# Side-chain substitutions at the interface of an antibody Fv with RcsF

The surface considered here, on the RcsF protein of Pseudidiomarina sediminum, comprises a short helix, the loop that follows it and the adjoining β-strands. It presents nonpolar side chains alongside polar groups and accessible backbone. An antibody Fv covers it, with the heavy chain reaching across helix, loop and strands, and the light chain meeting the loop and helix.

Target sequence: MRLWLAALVALGSLAGCATVPESIPAGELERASQVEFIQPYELSRTDVSFTHLGTVYGASCQSPLASEKASQQVAMIRLKLATLEQQGNRVVFKRCEQNGEGSCSSGWRCEGEAYQMNPLR

Starting Fv: VH: EVQLQQSGPELVKPGASVKMSCKASGYTSTLYVVNWVKQSHGKSLEWIGRIIPILDDIFYNQKFKGKATLTVDKSSRTAHMELRSLTSADSALYFCVRLDKSRKRAKIYWGQGTTVTVSS VL: DILLTQSPAILSVSPGERVSFSCRASQSIKKYLHWYQQRTNGSPRLVIKYASRLESGIPSRFSGSGSGTDFTLSINSVESEDIADYYCQQDKNELRTFGGGTKLEIK

A model of the two together, with the target as the first chain:
């Protein structure tokens, strides 16, 4: 079980999108864009293969030192980053829950199932 | 290669329930989808729903919500469909359809079908 | 729901003739259309996937074409073993739907 450590991420500059969360650096947003959320029914495609890589999590946690609130959107972006770390390019979203576990004054935890999707010849 | 064996024919009275099975044998994957399809008297095919066991995710065609219940016993590689409150309209041939996915393959397998006859 | 309309209901042809099966969707399904063959007392068998891709083990006399709303399955020289019902099926979204089928008969 990986950590729910809140990373205080200083956003130096946000590239391009008005909806970009302030706590995610632009370079990490670009890396997260390599991963797409897919719906469960897309696992039924026969023109692609899927390799299941396991359950992944993304979190956003407002620590006592941070002025920014925990954000579900940030947790979902981190879910994509966790997928990328597993060499995945697709993730099936399961759920997001608010939690107050650990040192978080507020928190979001999102769960998904990571996949590597490749074309079939 | 995967083979699907469905349970045998059912002759049942109106109002009863029936639970049919679909057992997979041979080399199977942990990533799979089981669909169920109804074939009414000689022709029309209707998709009932599907279950994706690795996600614990079930989706029903609205027409079959409350009529059908889909489950899977992962250890025995057996999918089940229960039909409740049977009427003559439920008399049909029911197929399980398994999509098995691996790193190099995505293959669809059809069971032989289970005939349900609802009569008084 | 995406409605698939197959026509005609019955095709009667002589052995060796070319035959075409039509399937029309009520809205665009891009390439997400598949063709199944079902012989008497048999289970459906996938013939063409994603409009035009021949399934492994299916004879090359079968071909498929189309995209969007209009799709065609063709057999360029019909053989007696091709006597069957043929169904189109779409899976663009979660809810799968089937066409009503076309019966192929040999004169």

Residues are numbered sequentially along each chain, not by an antibody convention. Every structure and every effect on binding described here is computed rather than measured. Each design makes one substitution in the current lead, the best design so far, which at first is the starting Fv.

## 1. Heavy-chain L55R

Heavy-chain Leu55, in CDR-H2, rests against target Pro40, Leu43, Val92 and Glu113. The L55R variant's engagement with the target is predicted to fade sharply. No reliable bound arrangement emerges, so new contacts cannot be assigned. Although target Glu113 offers an opposite charge, the site is largely nonpolar and probably accommodates a long, charged side chain poorly.

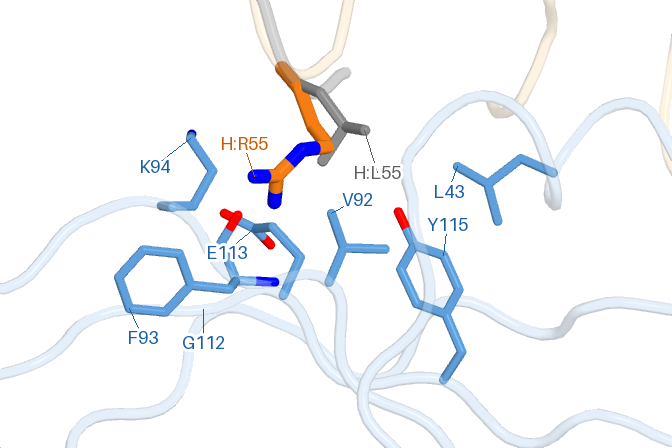
Heavy-chain L55R is overlaid on the earlier design's pose, with the old side chain in gray, the new one in orange and target residues, including Leu43, Val92 and Glu113, in blue. These views use one predicted model apiece and draw its polar contacts as dashes; some don't hold up in repeat predictions, and the text doesn't count them.

## 2. Light-chain R53Y

Light-chain Arg53, in CDR-L2, lies against Asp47 of the target loop. Predicted binding after R53Y is worse than that of the current lead. The variant cannot be placed on the target with confidence, but removing a positive charge beside an aspartate is a plausible cost.

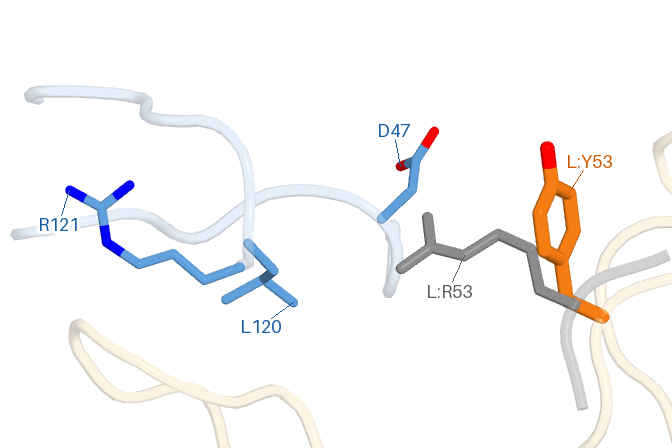
Light-chain R53Y is shown with target Asp47, Leu120 and Arg121.

## 3. Heavy-chain I52L

Heavy-chain Ile52, in CDR-H2, contacts Pro40 of the target helix. With I52L, modelled binding goes down steeply, and the bound geometry is uncertain. Leucine has the same size and a similar hydrophobicity but branches farther from the backbone, which suggests that shape matters against the rigid proline ring.

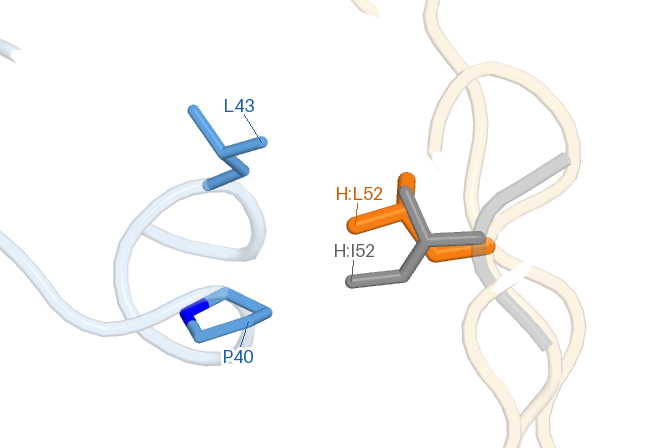
Heavy-chain I52L is shown with target Pro40 and Leu43.

## 4. Light-chain R53Q

This design replaces light-chain Arg53, the neighbour of target Asp47, with neutral, polar glutamine. The variant's engagement is expected to weaken. Glutamine finds no stable partner, and light-chain Tyr50 loses its hydrogen bond to target Asp47. Both uncharged replacements thus fall short, consistent with a preference for positive charge here.

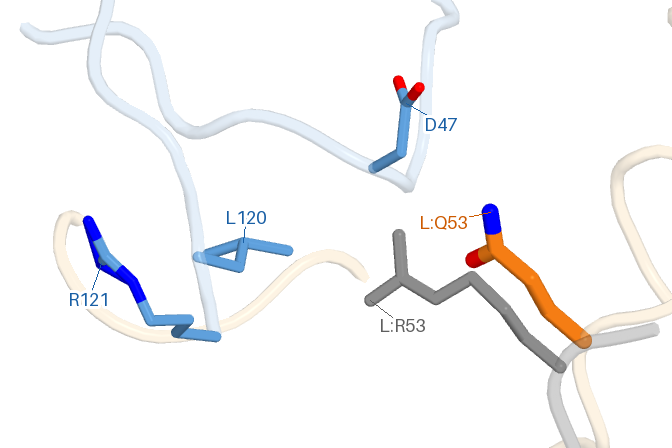
Light-chain R53Q appears with target Asp47, Leu120 and Arg121.

## 5. Heavy-chain V33I

Heavy-chain Val33, in CDR-H1, only grazes target Ser44. Computed binding after V33I is better than that of the current lead, and the substitution is carried forward. The isoleucine packs against target Leu43. Its additional carbon probably closes a gap to this nonpolar helix residue while preserving the β-branching of valine.

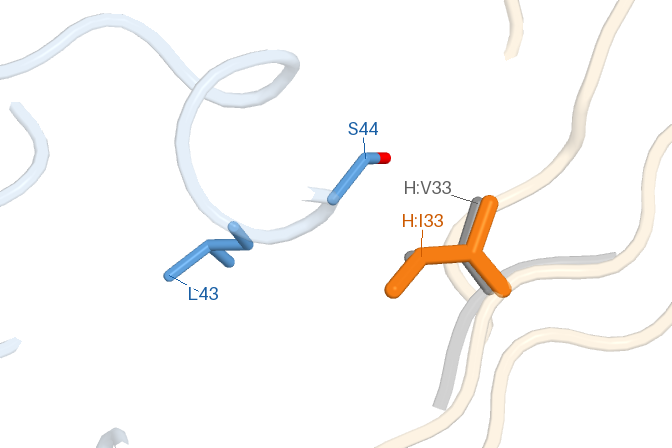
Heavy-chain V33I is shown with target Leu43 and Ser44.

## 6. Heavy-chain L55F

In the current lead, heavy-chain Leu55 touches target Pro40, Leu43 and Glu113, and its backbone hydrogen-bonds to target Lys94. With L55F, predicted binding drops greatly. No dependable pose is obtained. Because phenylalanine is also nonpolar, hydrophobicity alone seems insufficient, and the broad, rigid ring may not fit where leucine does.

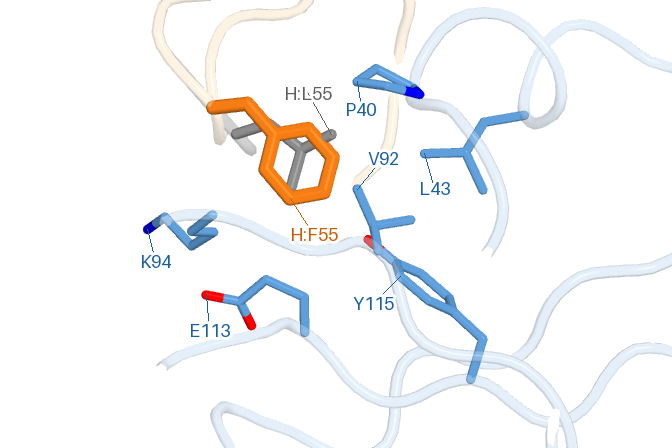
Heavy-chain L55F is shown among target residues including Pro40, Leu43, Lys94 and Glu113.

## 7. Heavy-chain I54R

Heavy-chain Ile54, in CDR-H2, leans on His52 in a target strand. The I54R variant's engagement is predicted to remain steady, so the current lead is retained. Arginine keeps the contact and adds a hydrogen bond to the same histidine. That bond may merely repay the cost of drawing polar groups out of water.

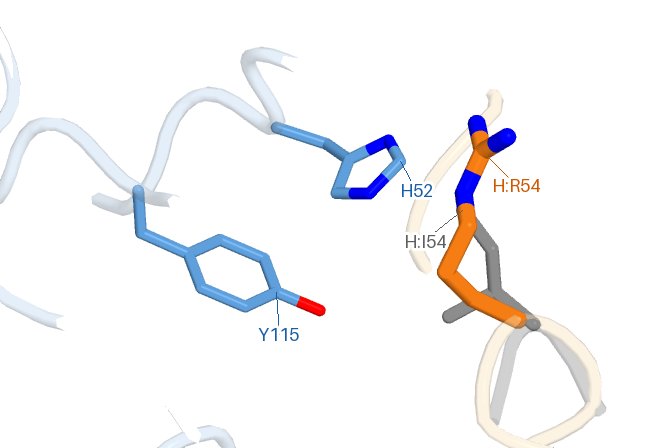
Heavy-chain I54R appears with target His52 and Tyr115.

## 8. Heavy-chain L99M

Heavy-chain Leu99, in CDR-H3, contacts target Ser44 and Thr46, where helix gives way to loop. Modelled binding after L99M is far worse than that of the current lead. Methionine retains only the Ser44 contact, and heavy-chain Lys101 no longer packs against target Leu43. These changes need not explain so large a loss; a flexible, unbranched side chain may also support CDR-H3 less well.

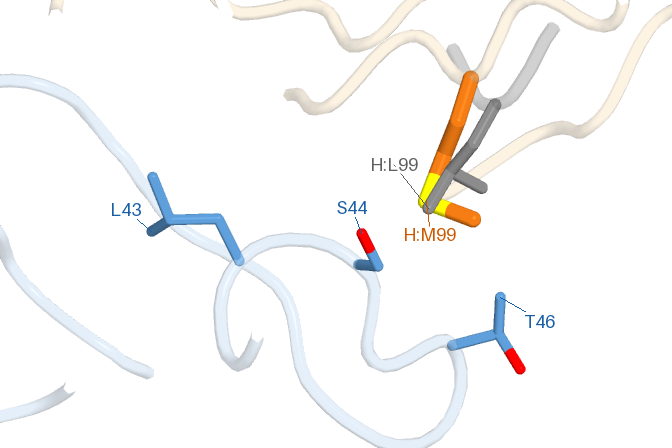
Heavy-chain L99M is shown with target Leu43, Ser44 and Thr46.

## 9. Light-chain K92R

Light-chain Lys92, in CDR-L3, makes only glancing contact with target Tyr41. With K92R, computed binding stays about level, and the current lead stands. Arginine brushes the tyrosine just as lightly, as might be expected of a charge-preserving exchange at the edge of an interface.

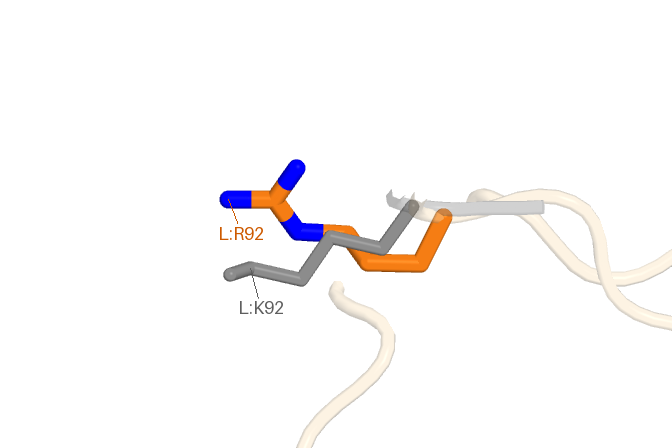
Light-chain K92R is shown with no target residue near enough to be drawn.

## 10. Heavy-chain A106G

Heavy-chain Ala106, in CDR-H3, sits against target Thr46. The A106G variant's engagement is expected to hold steady, and the substitution is not adopted. Glycine scarcely reaches Thr46, and heavy-chain Ile108 loses its contact with that residue. Heavy-chain Lys101 gives up its packing on target Leu43 and its hydrogen bond to the backbone of target Val48, while heavy-chain Arg105 gains contact with target Leu120. The loop appears to resettle, with the gain perhaps offsetting the losses.

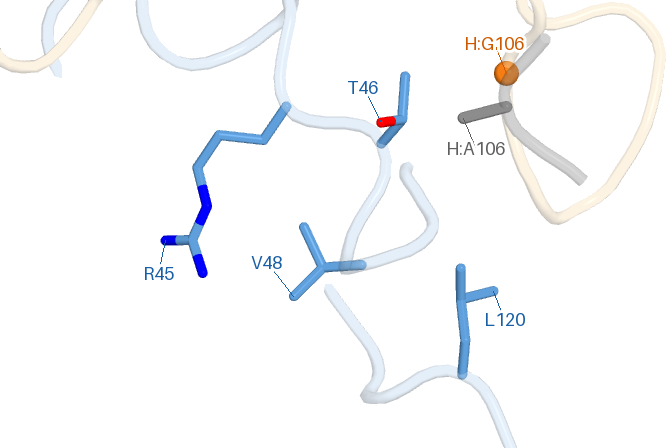
Heavy-chain A106G is shown with target Arg45, Thr46, Val48 and Leu120.

## 11. Heavy-chain L99I

Here isoleucine replaces heavy-chain Leu99, which touches target Ser44 and Thr46. Predicted binding surpasses that of the current lead, and L99I joins V33I. Like methionine, isoleucine retains only the Ser44 contact, so direct contacts do not explain their opposite outcomes. One possibility is that β-branching restrains the base of CDR-H3 in a favourable conformation.

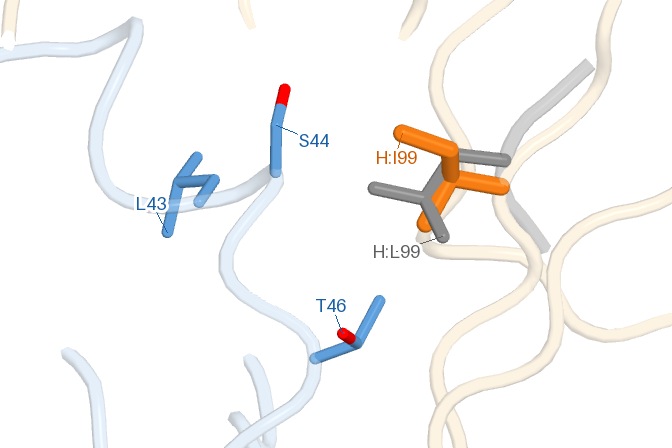
Heavy-chain L99I appears with target Leu43, Ser44 and Thr46.

## 12. Heavy-chain I33A

The I33A substitution trims heavy-chain Ile33, which packs against target Leu43, to a methyl group. Modelled binding falls sharply. Alanine has no lasting contact with the target, and heavy-chain Leu31 parts from target Phe50. Heavy-chain Leu55 also loses its contact with target Leu43 and its backbone hydrogen bond to target Lys94. The progression from alanine through valine to isoleucine suggests that nonpolar bulk here both reaches the helix and steadies neighbouring contacts.

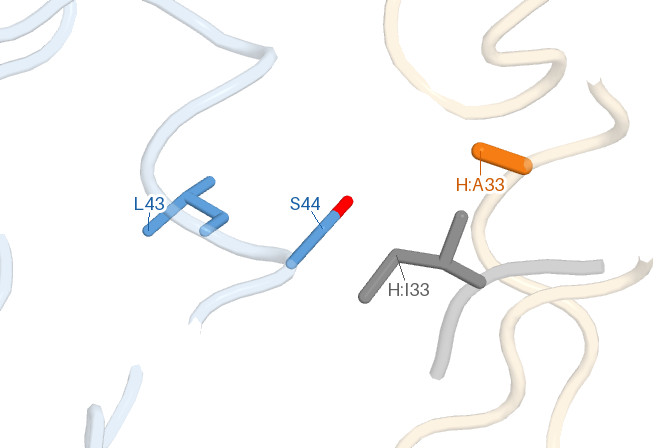
Heavy-chain I33A is shown with target Leu43 and Ser44.

## 13. Light-chain Y50E

Light-chain Tyr50, in CDR-L2, lies across target Thr46 and Asp47, hydrogen-bonding to Asp47 and to the backbone of Thr46. The Y50E variant's engagement is predicted to weaken greatly. Its position on the target cannot be established reliably. Glutamate removes the aromatic surface and would bring a negative charge close to the aspartate, and both changes probably contribute.

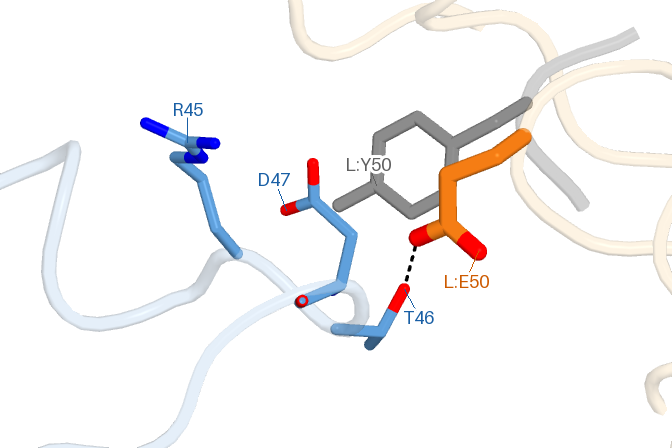
Light-chain Y50E is shown with target Arg45, Thr46 and Asp47.

## 14. Heavy-chain K101H

Heavy-chain Lys101, in CDR-H3, hydrogen-bonds to the backbone of target Leu43, Arg45 and Val48 and packs against Leu43 and Phe50. Computed binding after K101H is better than that of the current lead, and the substitution is kept alongside V33I and L99I.

Histidine bonds to the backbone of target Leu43, Arg45 and Phe50 and rests against Ser49 and Phe50. Its compact polar ring may bridge helix, loop and strand with less loss of flexibility than lysine incurs. The gain comes even though heavy-chain Leu55 loses contact with target Leu43 and light-chain Tyr50 loses its hydrogen bond to target Asp47.

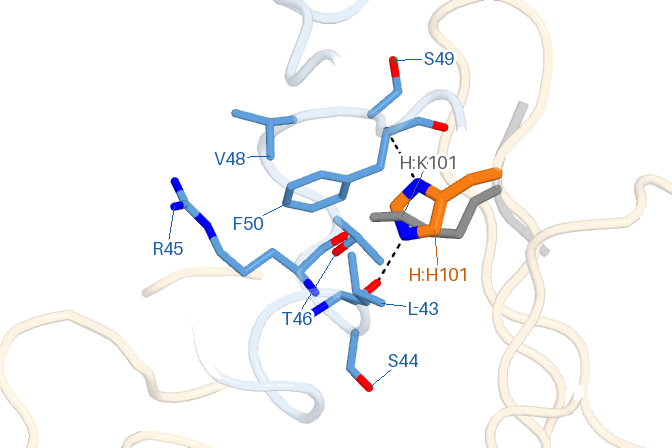
Heavy-chain K101H is shown among target residues including Leu43, Arg45, Val48, Ser49 and Phe50.

## 15. Heavy-chain L55Y

Heavy-chain Leu55 now contacts target Pro40, Val92 and Glu113, with its backbone bonded to target Lys94. With L55Y, predicted binding goes down. Tyrosine touches target Leu43 and Glu113 but forfeits Pro40, Val92 and the hydrogen bond, while light-chain Arg53 regains contact with target Asp47. As with arginine and phenylalanine, the larger side chain seems ill matched to a site that suits leucine.

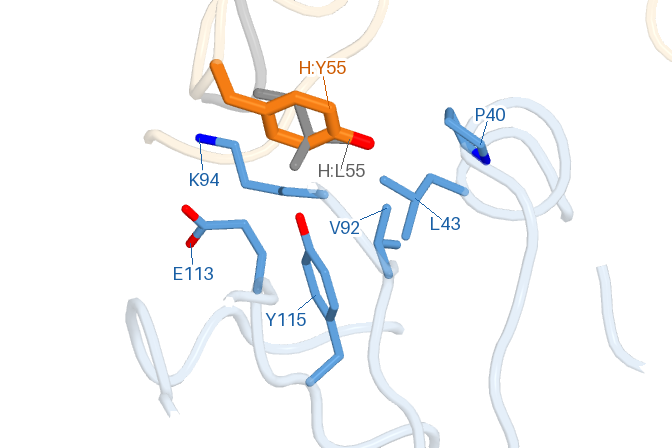
Heavy-chain L55Y appears among target residues including Pro40, Leu43, Val92, Lys94 and Glu113.

## 16. Heavy-chain R103L

Heavy-chain Arg103, in CDR-H3, has no persistent target contact in the current lead. The R103L variant's engagement is expected to remain much the same, and the substitution is not retained. Leucine only skims target Ser49 and Arg121, which suggests that this side chain is too peripheral for its charge to matter much.

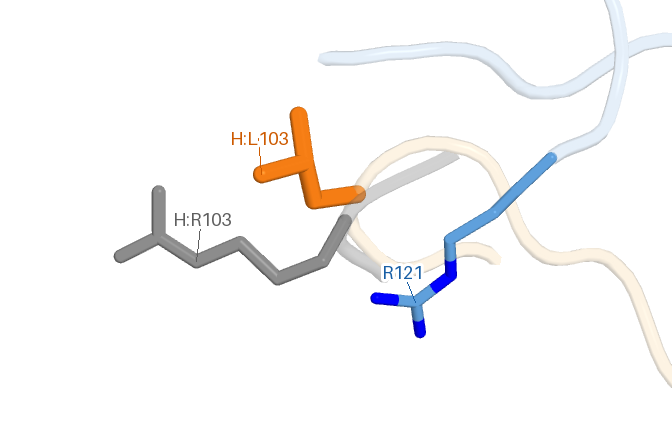
Heavy-chain R103L is shown with target Arg121.

## The resulting design and the preferences of the surface

The best design overall carries heavy-chain V33I, L99I and K101H with an unchanged light chain. Its interface is modelled with confidence, and its predicted binding is far better than that of the starting Fv.

Final Fv: VH: EVQLQQSGPELVKPGASVKMSCKASGYTSTLYIVNWVKQSHGKSLEWIGRIIPILDDIFYNQKFKGKATLTVDKSSRTAHMELRSLTSADSALYFCVRIDHSRKRAKIYWGQGTTVTVSS VL: DILLTQSPAILSVSPGERVSFSCRASQSIKKYLHWYQQRTNGSPRLVIKYASRLESGIPSRFSGSGSGTDFTLSINSVESEDIADYYCQQDKNELRTFGGGTKLEIK

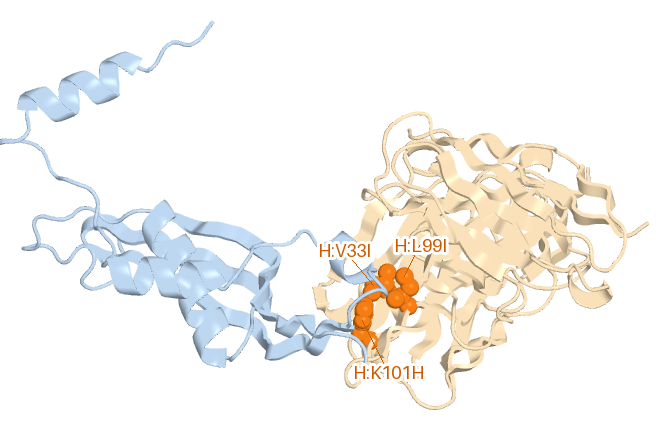
The whole final complex is shown with the target in pale blue, the binder in pale orange and the side chains that differ from the start as orange spheres.

Over the target helix and the neighbouring strands, the predictions favour closely fitted aliphatic side chains: heavy-chain Ile33 against target Leu43, heavy-chain Ile52 against Pro40, heavy-chain Leu55 against Pro40, Val92 and Glu113, and heavy-chain Ile99 against Ser44. Along the target loop, they favour rings that both pack and hydrogen-bond to backbone, namely histidine at heavy-chain position 101 and tyrosine at light-chain position 50. Arginine is preferred at light-chain position 53, although its contact with target Asp47 comes and goes.

The changes to avoid, by the same predictions, are aromatic residues or arginine at heavy-chain position 55, truncation at 33, leucine at 52 and methionine at 99. On the light chain, they are an acidic residue at position 50 and loss of the positive charge at 53. The substitutions tried at heavy-chain positions 54, 103 and 106 and light-chain position 92 are tolerated without benefit. Predicted binding to this surface therefore appears to depend more on the shape of a few central side chains than on the number of contacts made.